# Designing a minibinder for a methylated-DNA--[protein]-cysteine S-methyltransferase

The target is a methylated-DNA--[protein]-cysteine S-methyltransferase from Actinomycetota.

Target sequence: MTTGIALFDTALGTCAIAWRAAGIVGVQLPEGSPESTRQRVEHCFPDAVEHQPPTPVQQAIDGIREHLGGALDDLRWIDLDFEGVPEFDCRVYDITRAIDPGTTLTYGDIAAELGKPGAAQAVGQALGRNPLPVVIPCHRVLAAGGQVGGFSAGGGTLTKRELLALEHTPGFDDPVLF

Starting binder: MVTLMDMLRFVRATDPEEKERLGQYIADNMKEKVKKDPEKFKKMMFDQFENYKDYVEEDDRKKMMEAFLNMREKILNQ

The two are predicted to dock like this:
């Protein structure tokens, strides 16, 4: 089974995407340069072959690009392939994926929905392993009291706060500097 | 108005045309504030970067501070 990869530009920098026949398996957010982003996605998928994305993958790229440019989309229409992802992580990602742009849940909220109301730390760890940031919107999951909890938005140089601001999330407005 | 994300996008921009456009936008909005009271504006901006230090990665914050100082110096040399 061949994994494909491609790089694509967004308003926030160069991202990468990885796919198999059944769906998208990875998204890499910008790493500071296109070369660094390429190195990261190749590290995550060392057997992948770079080629022109098939139509469903190009549509996913377009959706991500539009979203990161401010034309917000929940991206739930993108087909994902979770082969090899632990079942607990998949359950966390399914709940997380349902969080609309501009809204949030806490790690505890997700744990409660799983029927495991002591598992907030395990939820955080699963979200830290998120192979598909933005599409699985781990940046919309906060610590108790509305705190960001983690600095990174699931890899790369983007922060949770940057994505929350882009999505017009209450309490996370983009600050005016001058 | 210039926002935190405007500065962040500028320091991260890899396309030379986009970087020039963002830099010009930021510089145009700085020019009168720098010329009116350059030390007051510098202090205000350092306070802002400290106020929002948890919003961005430390390396990006340093790059934004450096970009600000470089643009300020260019304006003062006009």
């Amino acid at each position: 089974m061949t994994t494909g990869i491609a790089l694509f530009d967004t308003a926030l920098g160069t991202c990468a995407i990885a796919w198999r026949a059944a769906g998208i398996v990875g998204v890499q957010l910008p790493e500071g340069s296109p070369e660094s982003t390429r190195q990261r996605v190749e590290h995550c998928f060392p057997d992948a072959v770079e080629h022109q994305p098939p139509t469903p993958v190009q549509q996913a790229i377009d959706g991500i690009r539009e979203h990161l440019g401010g034309a917000l989309d929940d991206l739930r229409w993108i087909d994902l392939d979770f082969e090899g992802v632990p079942e607990f992580d998949c359950r966390v990602y399914d709940i997380t994926r349902a969080i609309d742009p501009g809204t949030t849940l806490t790690y505890g909220d997700i744990a409660a929905e799983l029927g495991k109301p002591g598992a907030a730390q395990a939820v955080g760890q699963a979200l830290g392993r998120n192979p598909l940031p933005v599409v699985i919107p781990c940046h919309r999951v906060l610590a108790a009291g509305g705190q960001v909890g983690g600095f990174s938005a699931g890899g790369g140089t983007l922060t949770k706060r940057e994505l929350l601001a882009l999505e017009h999330t209450p309490g996370f407005d983009d600050p005016v500097l001058f | 108005m210039v926002t935190l994300m405007d500065m962040l996008r500028f320091v991260r921009a890899t396309d030379p045309e986009e970087k020039e456009r963002l830099g010009q936008y930021i510089a145009d909005n700085m020019k009168e504030k720098v010329k009116k009271d350059p030390e007051k504006f510098k202090k205000m901006m350092f306070d802002q970067f400290e106020n929002y230090k948890d919003y961005v990665e430390e390396d990006d914050r340093k790059k934004m501070m450096e970009a600000f100082l470089n643009m300020r110096e260019k304006i003062l040399n006009q």

Every structure and outcome here is a computer prediction, and none has been measured in a lab.

## Around the target's C-terminal tail

Here's my read on the M5S/F41L mutant: probably a loss in predicted affinity. Met5, in the binder's first helix, rests against the target's Asp174 and makes a backbone hydrogen bond to it. Serine keeps that bond and adds a side-chain one, but gives up the packing. In the third helix, Leu41 meets the target's Phe178 as Phe41 does, while the binder's Tyr52 loses touch with the target's Leu177. Both changes shrink a hydrophobic side chain, which may cost more than a hydrogen bond repays, though their effects can't be separated. The starting binder remains the best design so far.

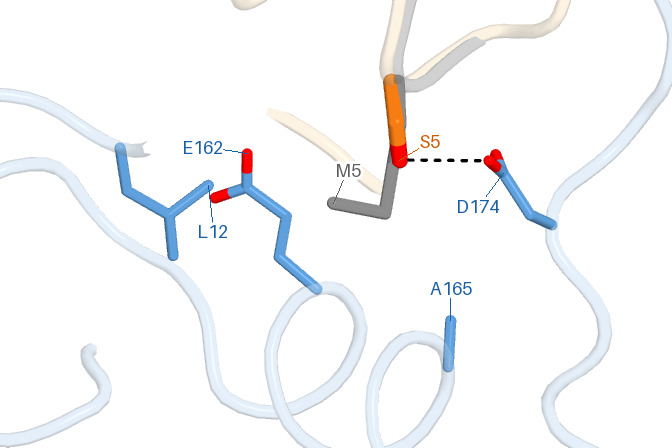
M5S near the target's Leu12, Glu162, Ala165 and Asp174, with the old side chain in gray, the new one in orange and target residues in blue. These views use one predicted model apiece and draw its polar contacts as dashes; some don't hold up in repeat predictions, and the text doesn't count them.

It would seem that Y52W leaves predicted affinity about where it was. Tyr52, in the binder's third helix, lies against the target's Pro175 and Leu177, and tryptophan keeps only Leu177. The binder's Gln48 also loses its hydrogen bond to the backbone of the target's Val176. Meanwhile, the binder's Arg9, Arg12 and Thr14 pick up the target's Ala11, Leu12 and Asp9, respectively. The gains and losses plausibly cancel, and the change is not kept.

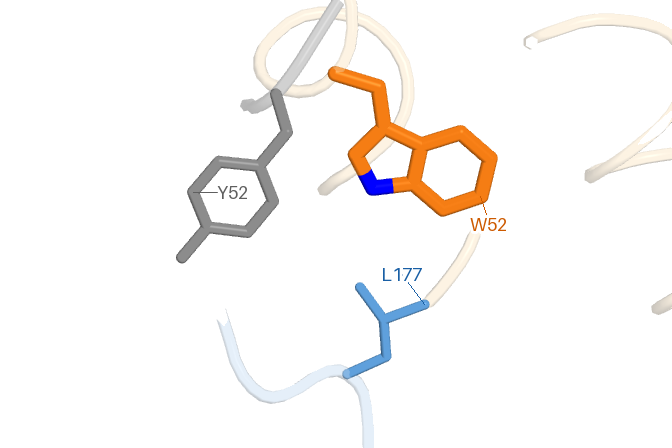
Y52W beside the target's Leu177, with the old binder laid onto the new pose.

If K33Y is applied to the binder, binding is expected to stay roughly flat. Lys33, in the second helix, leans on the target's terminal Phe178, and so does tyrosine. Lysine's long carbon chain may already supply what a ring can offer here, so Lys33 stays.

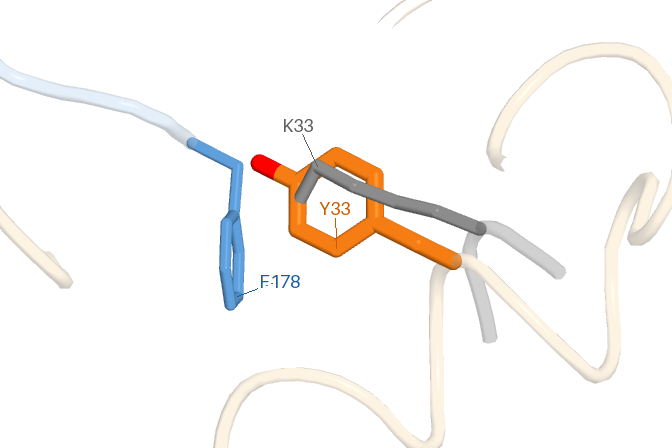
K33Y next to the target's Phe178.

For the T3S mutant, predicted affinity is about even with the best design so far. Thr3, in the binder's N-terminal loop, hydrogen-bonds to the target's Asp174 and nestles against both it and Val176. Serine, a methyl group smaller, keeps just the hydrogen bond. That suggests the hydroxyl is the more useful part of this side chain. With nothing gained, Thr3 is retained.

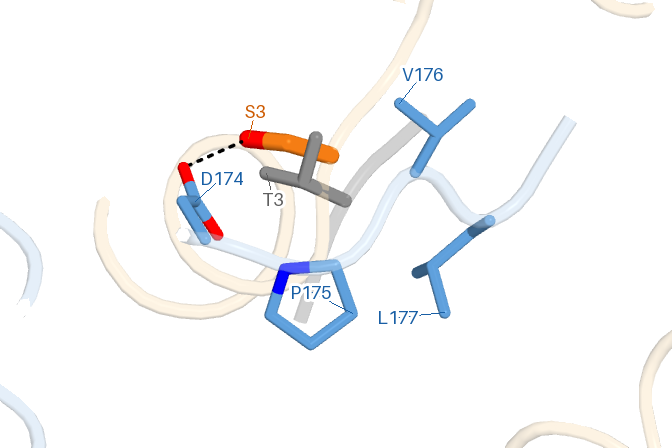
T3S with the target's Asp174, Pro175, Val176 and Leu177.

## The third helix and the loop beyond it

My read on V56R is a probable drop in predicted affinity. Val56, in the loop after the binder's third helix, only grazes the target's Phe151, and arginine instead brushes Thr159. The binder's Gln48 gains contact with the target's Leu177 but loses its hydrogen bond to the Val176 backbone. These small shifts don't clearly explain the result, although the new charge finds no partner. The change is dropped.

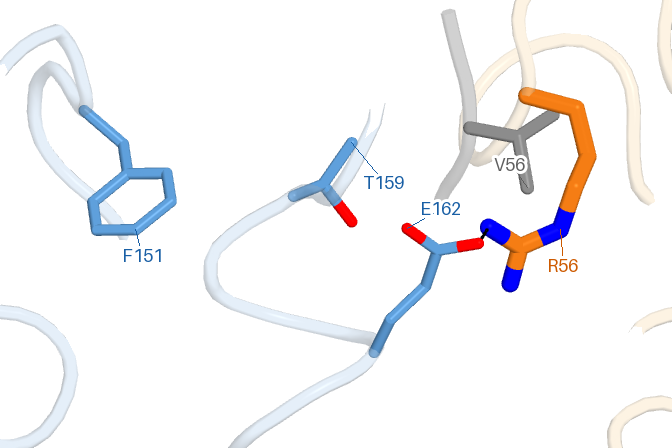
V56R near the target's Phe151, Thr159 and Glu162.

M44H/F49Y appears to leave modelled affinity much as it was. Both positions are in the binder's third helix, where Met44 skims the target's Leu177 and Phe178, and Phe49 skims Leu177. His44 now hydrogen-bonds to the backbone of Leu177, and Tyr49 and the binder's Gln48 settle against that same leucine. However, the binder's Met7 lets go of it. This looks like a reshuffling of contacts around a residue that is already well covered, and neither change is kept.

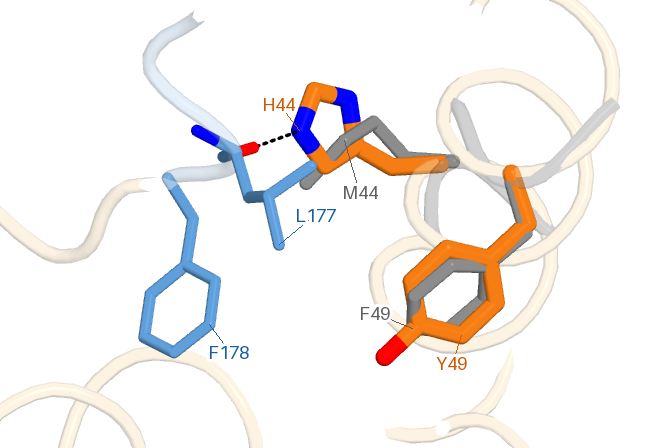
M44H/F49Y around the target's Leu177 and Phe178, with the old binder laid onto the new pose.

Apply V56Y, and predicted binding stays about level. The binder gives up valine's faint touch on the target's Phe151, and the tyrosine makes no lasting contact with the target. That touch seems to be worth little, and a ring here finds nothing to replace it. Val56 stays.

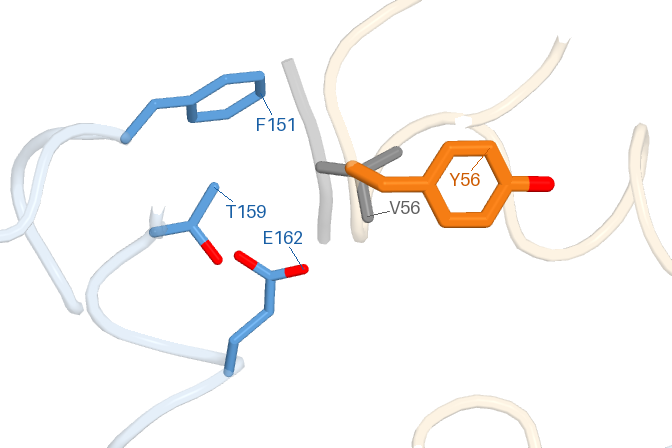
V56Y near the target's Phe151, Thr159 and Glu162.

## The first helix and the surrounding contacts

The T3I/K33W/V56W/E57L mutant comes out with a large predicted loss of affinity. In the best design so far, the binder's Thr3 hydrogen-bonds to the target's Asp174, Lys33 meets Phe178, and Val56 and Glu57 border Phe151. The mutant cannot be placed reliably on the target, so there are no new contacts to read. Isoleucine lacks the hydroxyl that threonine and serine share, which is one possible cause, but the bulky tryptophans or Leu57 could also be responsible. All four changes are discarded.

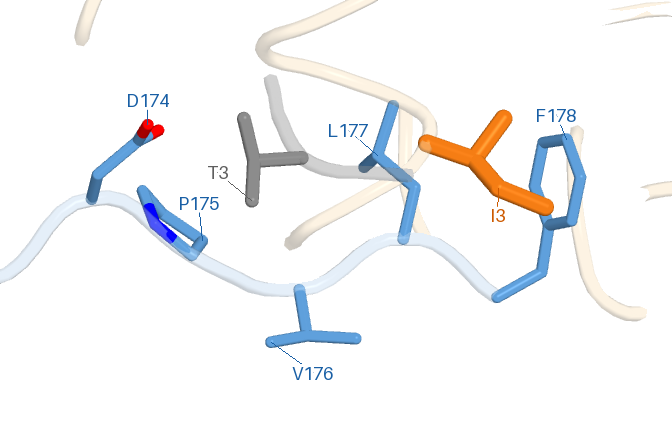
T3I near the target's Asp174 through Phe178, with the mutant laid onto the earlier design's pose.

Here's how I read L4R: probably a large loss in predicted affinity. Leu4, at the start of the binder's first helix, makes a backbone-to-backbone hydrogen bond with the target's Pro175 and tucks its side chain against Pro175 and Leu177. With arginine there, no dependable binding mode emerges. This single change is enough to undo the modelled complex, likely because it forces a long, charged side chain into a hydrophobic spot. Leu4 stays.

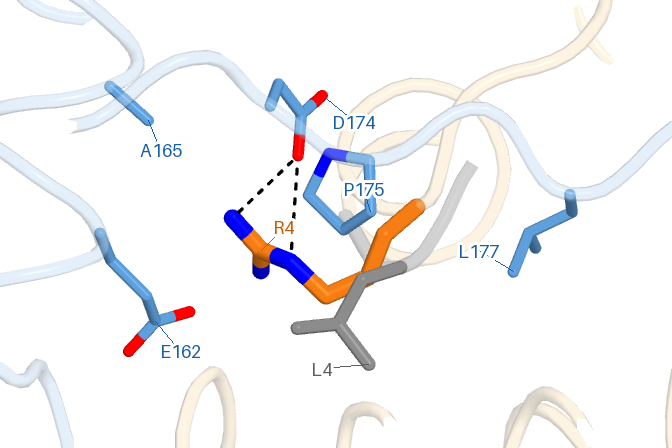
L4R among the target's Glu162, Ala165, Asp174, Pro175 and Leu177.

It would seem that L4I/R9V/R12Q/K33H leaves predicted affinity far lower. Besides Leu4 and Lys33, this replaces two arginines in the binder's first helix: Arg9, which grazes the target's Leu12, and Arg12, which hydrogen-bonds to the backbone of the target's Thr157. Again the position of the binder is uncertain. Isoleucine branches close to the backbone and may fit poorly where leucine does, but no single change can be blamed, and none is kept.

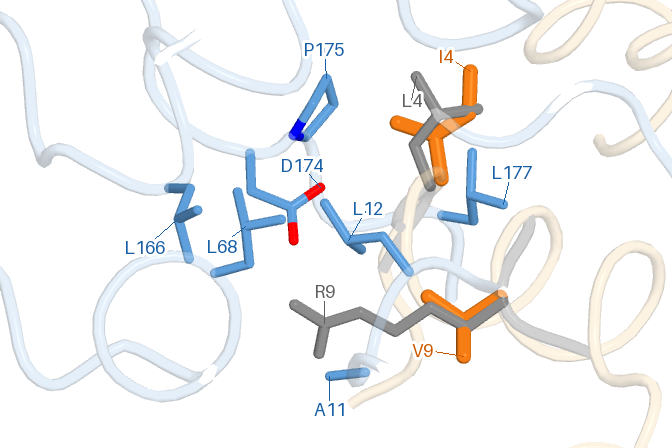
L4I and R9V near the target's Ala11, Leu12, Leu166, Asp174, Pro175 and Leu177, with the mutant laid onto the earlier design's pose.

If M5L is applied, binding is predicted to go up. Like methionine, Leu5 touches the target's Asp174 and keeps the backbone hydrogen bond, but it also reaches Ala165 and Leu166 on a target helix. Elsewhere, the binder's Arg12 settles against the target's Leu12, Thr14 hydrogen-bonds to the target's Asp9, and Glu57 meets the target's Thr157. Leucine's forked, nonpolar tip seems to suit the small hydrophobic patch on that helix, extending the grip beyond the tail. This mutant becomes the best design so far.

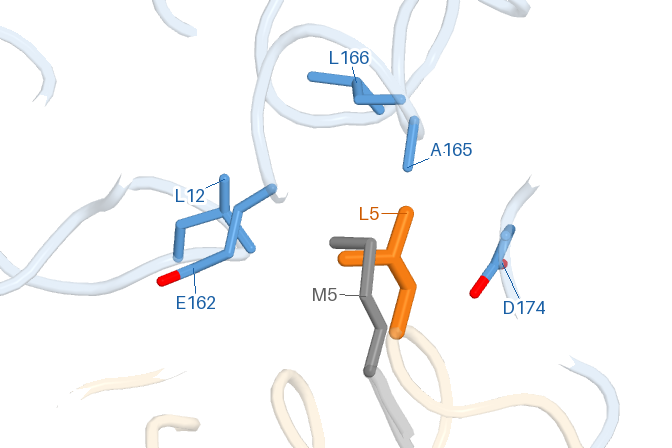
M5L with the target's Leu12, Glu162, Ala165, Leu166 and Asp174.

With L4F/L5M/R12G/Y52D, predicted affinity falls steeply. Leu4 and Tyr52 both cover the target's Pro175 and Leu177, Leu5 reaches its helix, and the binder's Arg12 by now forms a salt bridge with the target's Glu162. The mutant yields no trustworthy complex. Phenylalanine may crowd the tail, methionine undoes the previous gain, glycine removes the salt bridge, and aspartate brings charge to a nonpolar surface. Any of these could contribute, and the M5L design stands.

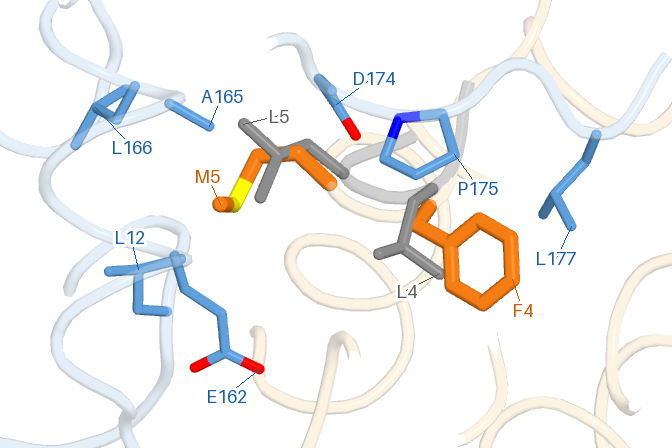
L4F and L5M near the target's Leu12, Glu162, Ala165, Leu166, Asp174, Pro175 and Leu177.

## The binder's N-terminus and the interface rim

My read on M1I is that predicted affinity probably declines. The binder's first residue rests on the target's Val176 whether it is methionine or isoleucine, but the binder's Thr3 loses its own contact with Val176. The branched side chain may disturb the neighboring loop, though that is thin evidence for a cause. The change is set aside.

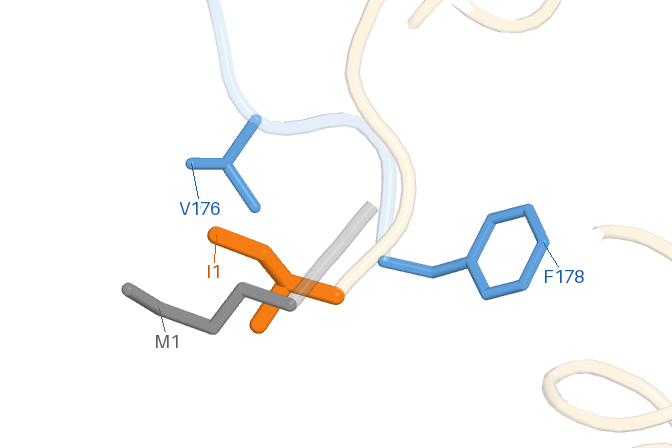
M1I beside the target's Val176 and Phe178.

V2I/V11I seems to leave modelled affinity higher. Ile2, like Val2, forms backbone-to-backbone hydrogen bonds with the target's Leu177 and Phe178 and lies against Phe178. Position 11, in the binder's first helix, has no consistent target contact before or after. The contacts don't explain the gain: it could reflect a snugger fit at Phe178 or better packing inside the binder. Both changes go into the new best design so far.

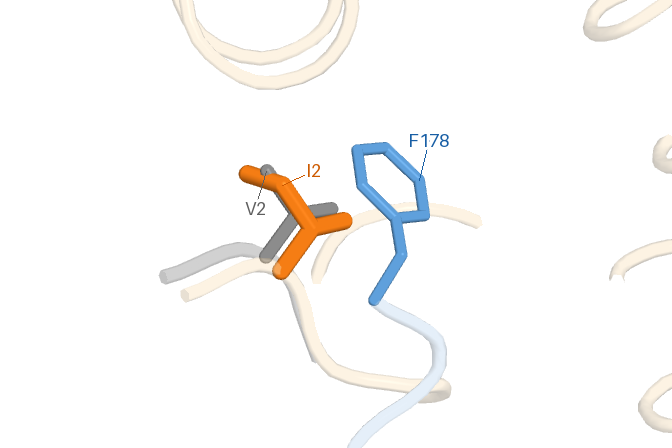
V2I next to the target's Phe178.

If M1S/N29K/Y52H/E57T is applied, binding is expected to rise. Ser1 only skims the target's Val176 and Phe178, giving up methionine's fuller contact with Val176. In the second helix, Lys29 lies along Phe178, which Asn29 by this stage hardly reaches. His52 keeps tyrosine's contact with the target's Pro175, and Thr57 keeps glutamate's with Phe151 and Thr157. The binder's Asp54 also gains contact with the target's Arg161. More cover for Phe178 and a more positive charge near the acidic tail may both help, but the credit belongs to the set, and all four changes are kept.

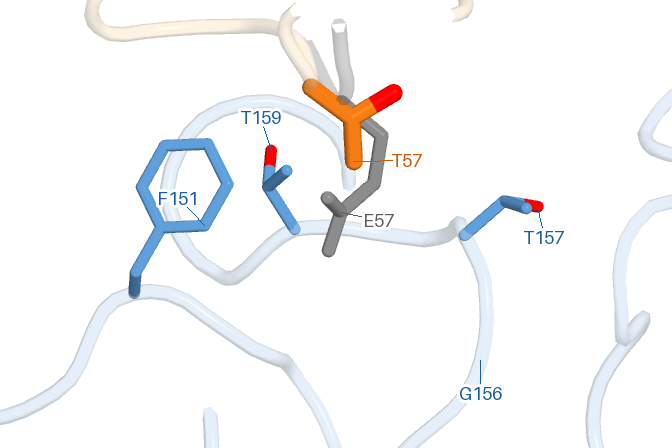
E57T with the target's Phe151, Gly156, Thr157 and Thr159.

## The interface as a whole

The best design overall carries M1S/V2I/M5L/V11I/N29K/Y52H/E57T. Its complex is modelled with confidence, and its predicted binding is far better than the starting binder's.

Final binder: SITLLDMLRFIRATDPEEKERLGQYIADKMKEKVKKDPEKFKKMMFDQFENHKDYVTEDDRKKMMEAFLNMREKILNQ

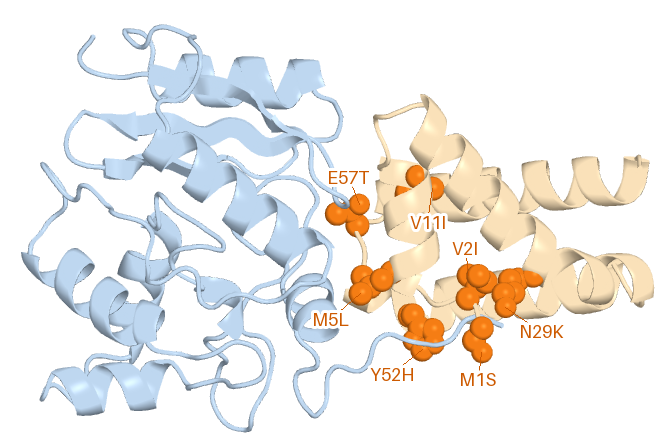
The whole final complex, with the target in pale blue, the binder in pale orange and side chains that differ from the start as orange spheres.

The predictions favor a binder that wraps the target's tail, from Asp174 to Phe178. Binder positions 2 to 5 grip it largely through backbone hydrogen bonds, with a hydrophobic residue at 2, a hydroxyl at 3 and leucines at 4 and 5. Leu4 covers the target's Pro175 and Leu177, while Leu5 reaches Ala165 and Leu166. The binder's Met7, Met30, Phe41 and Met45, along with the carbon chains of Lys29 and Lys33, enclose Leu177 and Phe178. Gln48 bonds to the tail's backbone, a ring at 52 meets Pro175, and Arg12 pairs with the target's Glu162.

The predictions argue most strongly against arginine at binder position 4, and also against arginine at 56, isoleucine at 1 and shrinking positions 5 and 41 together. Larger aromatic side chains at 33, 52 or 56 bring no predicted benefit on their own.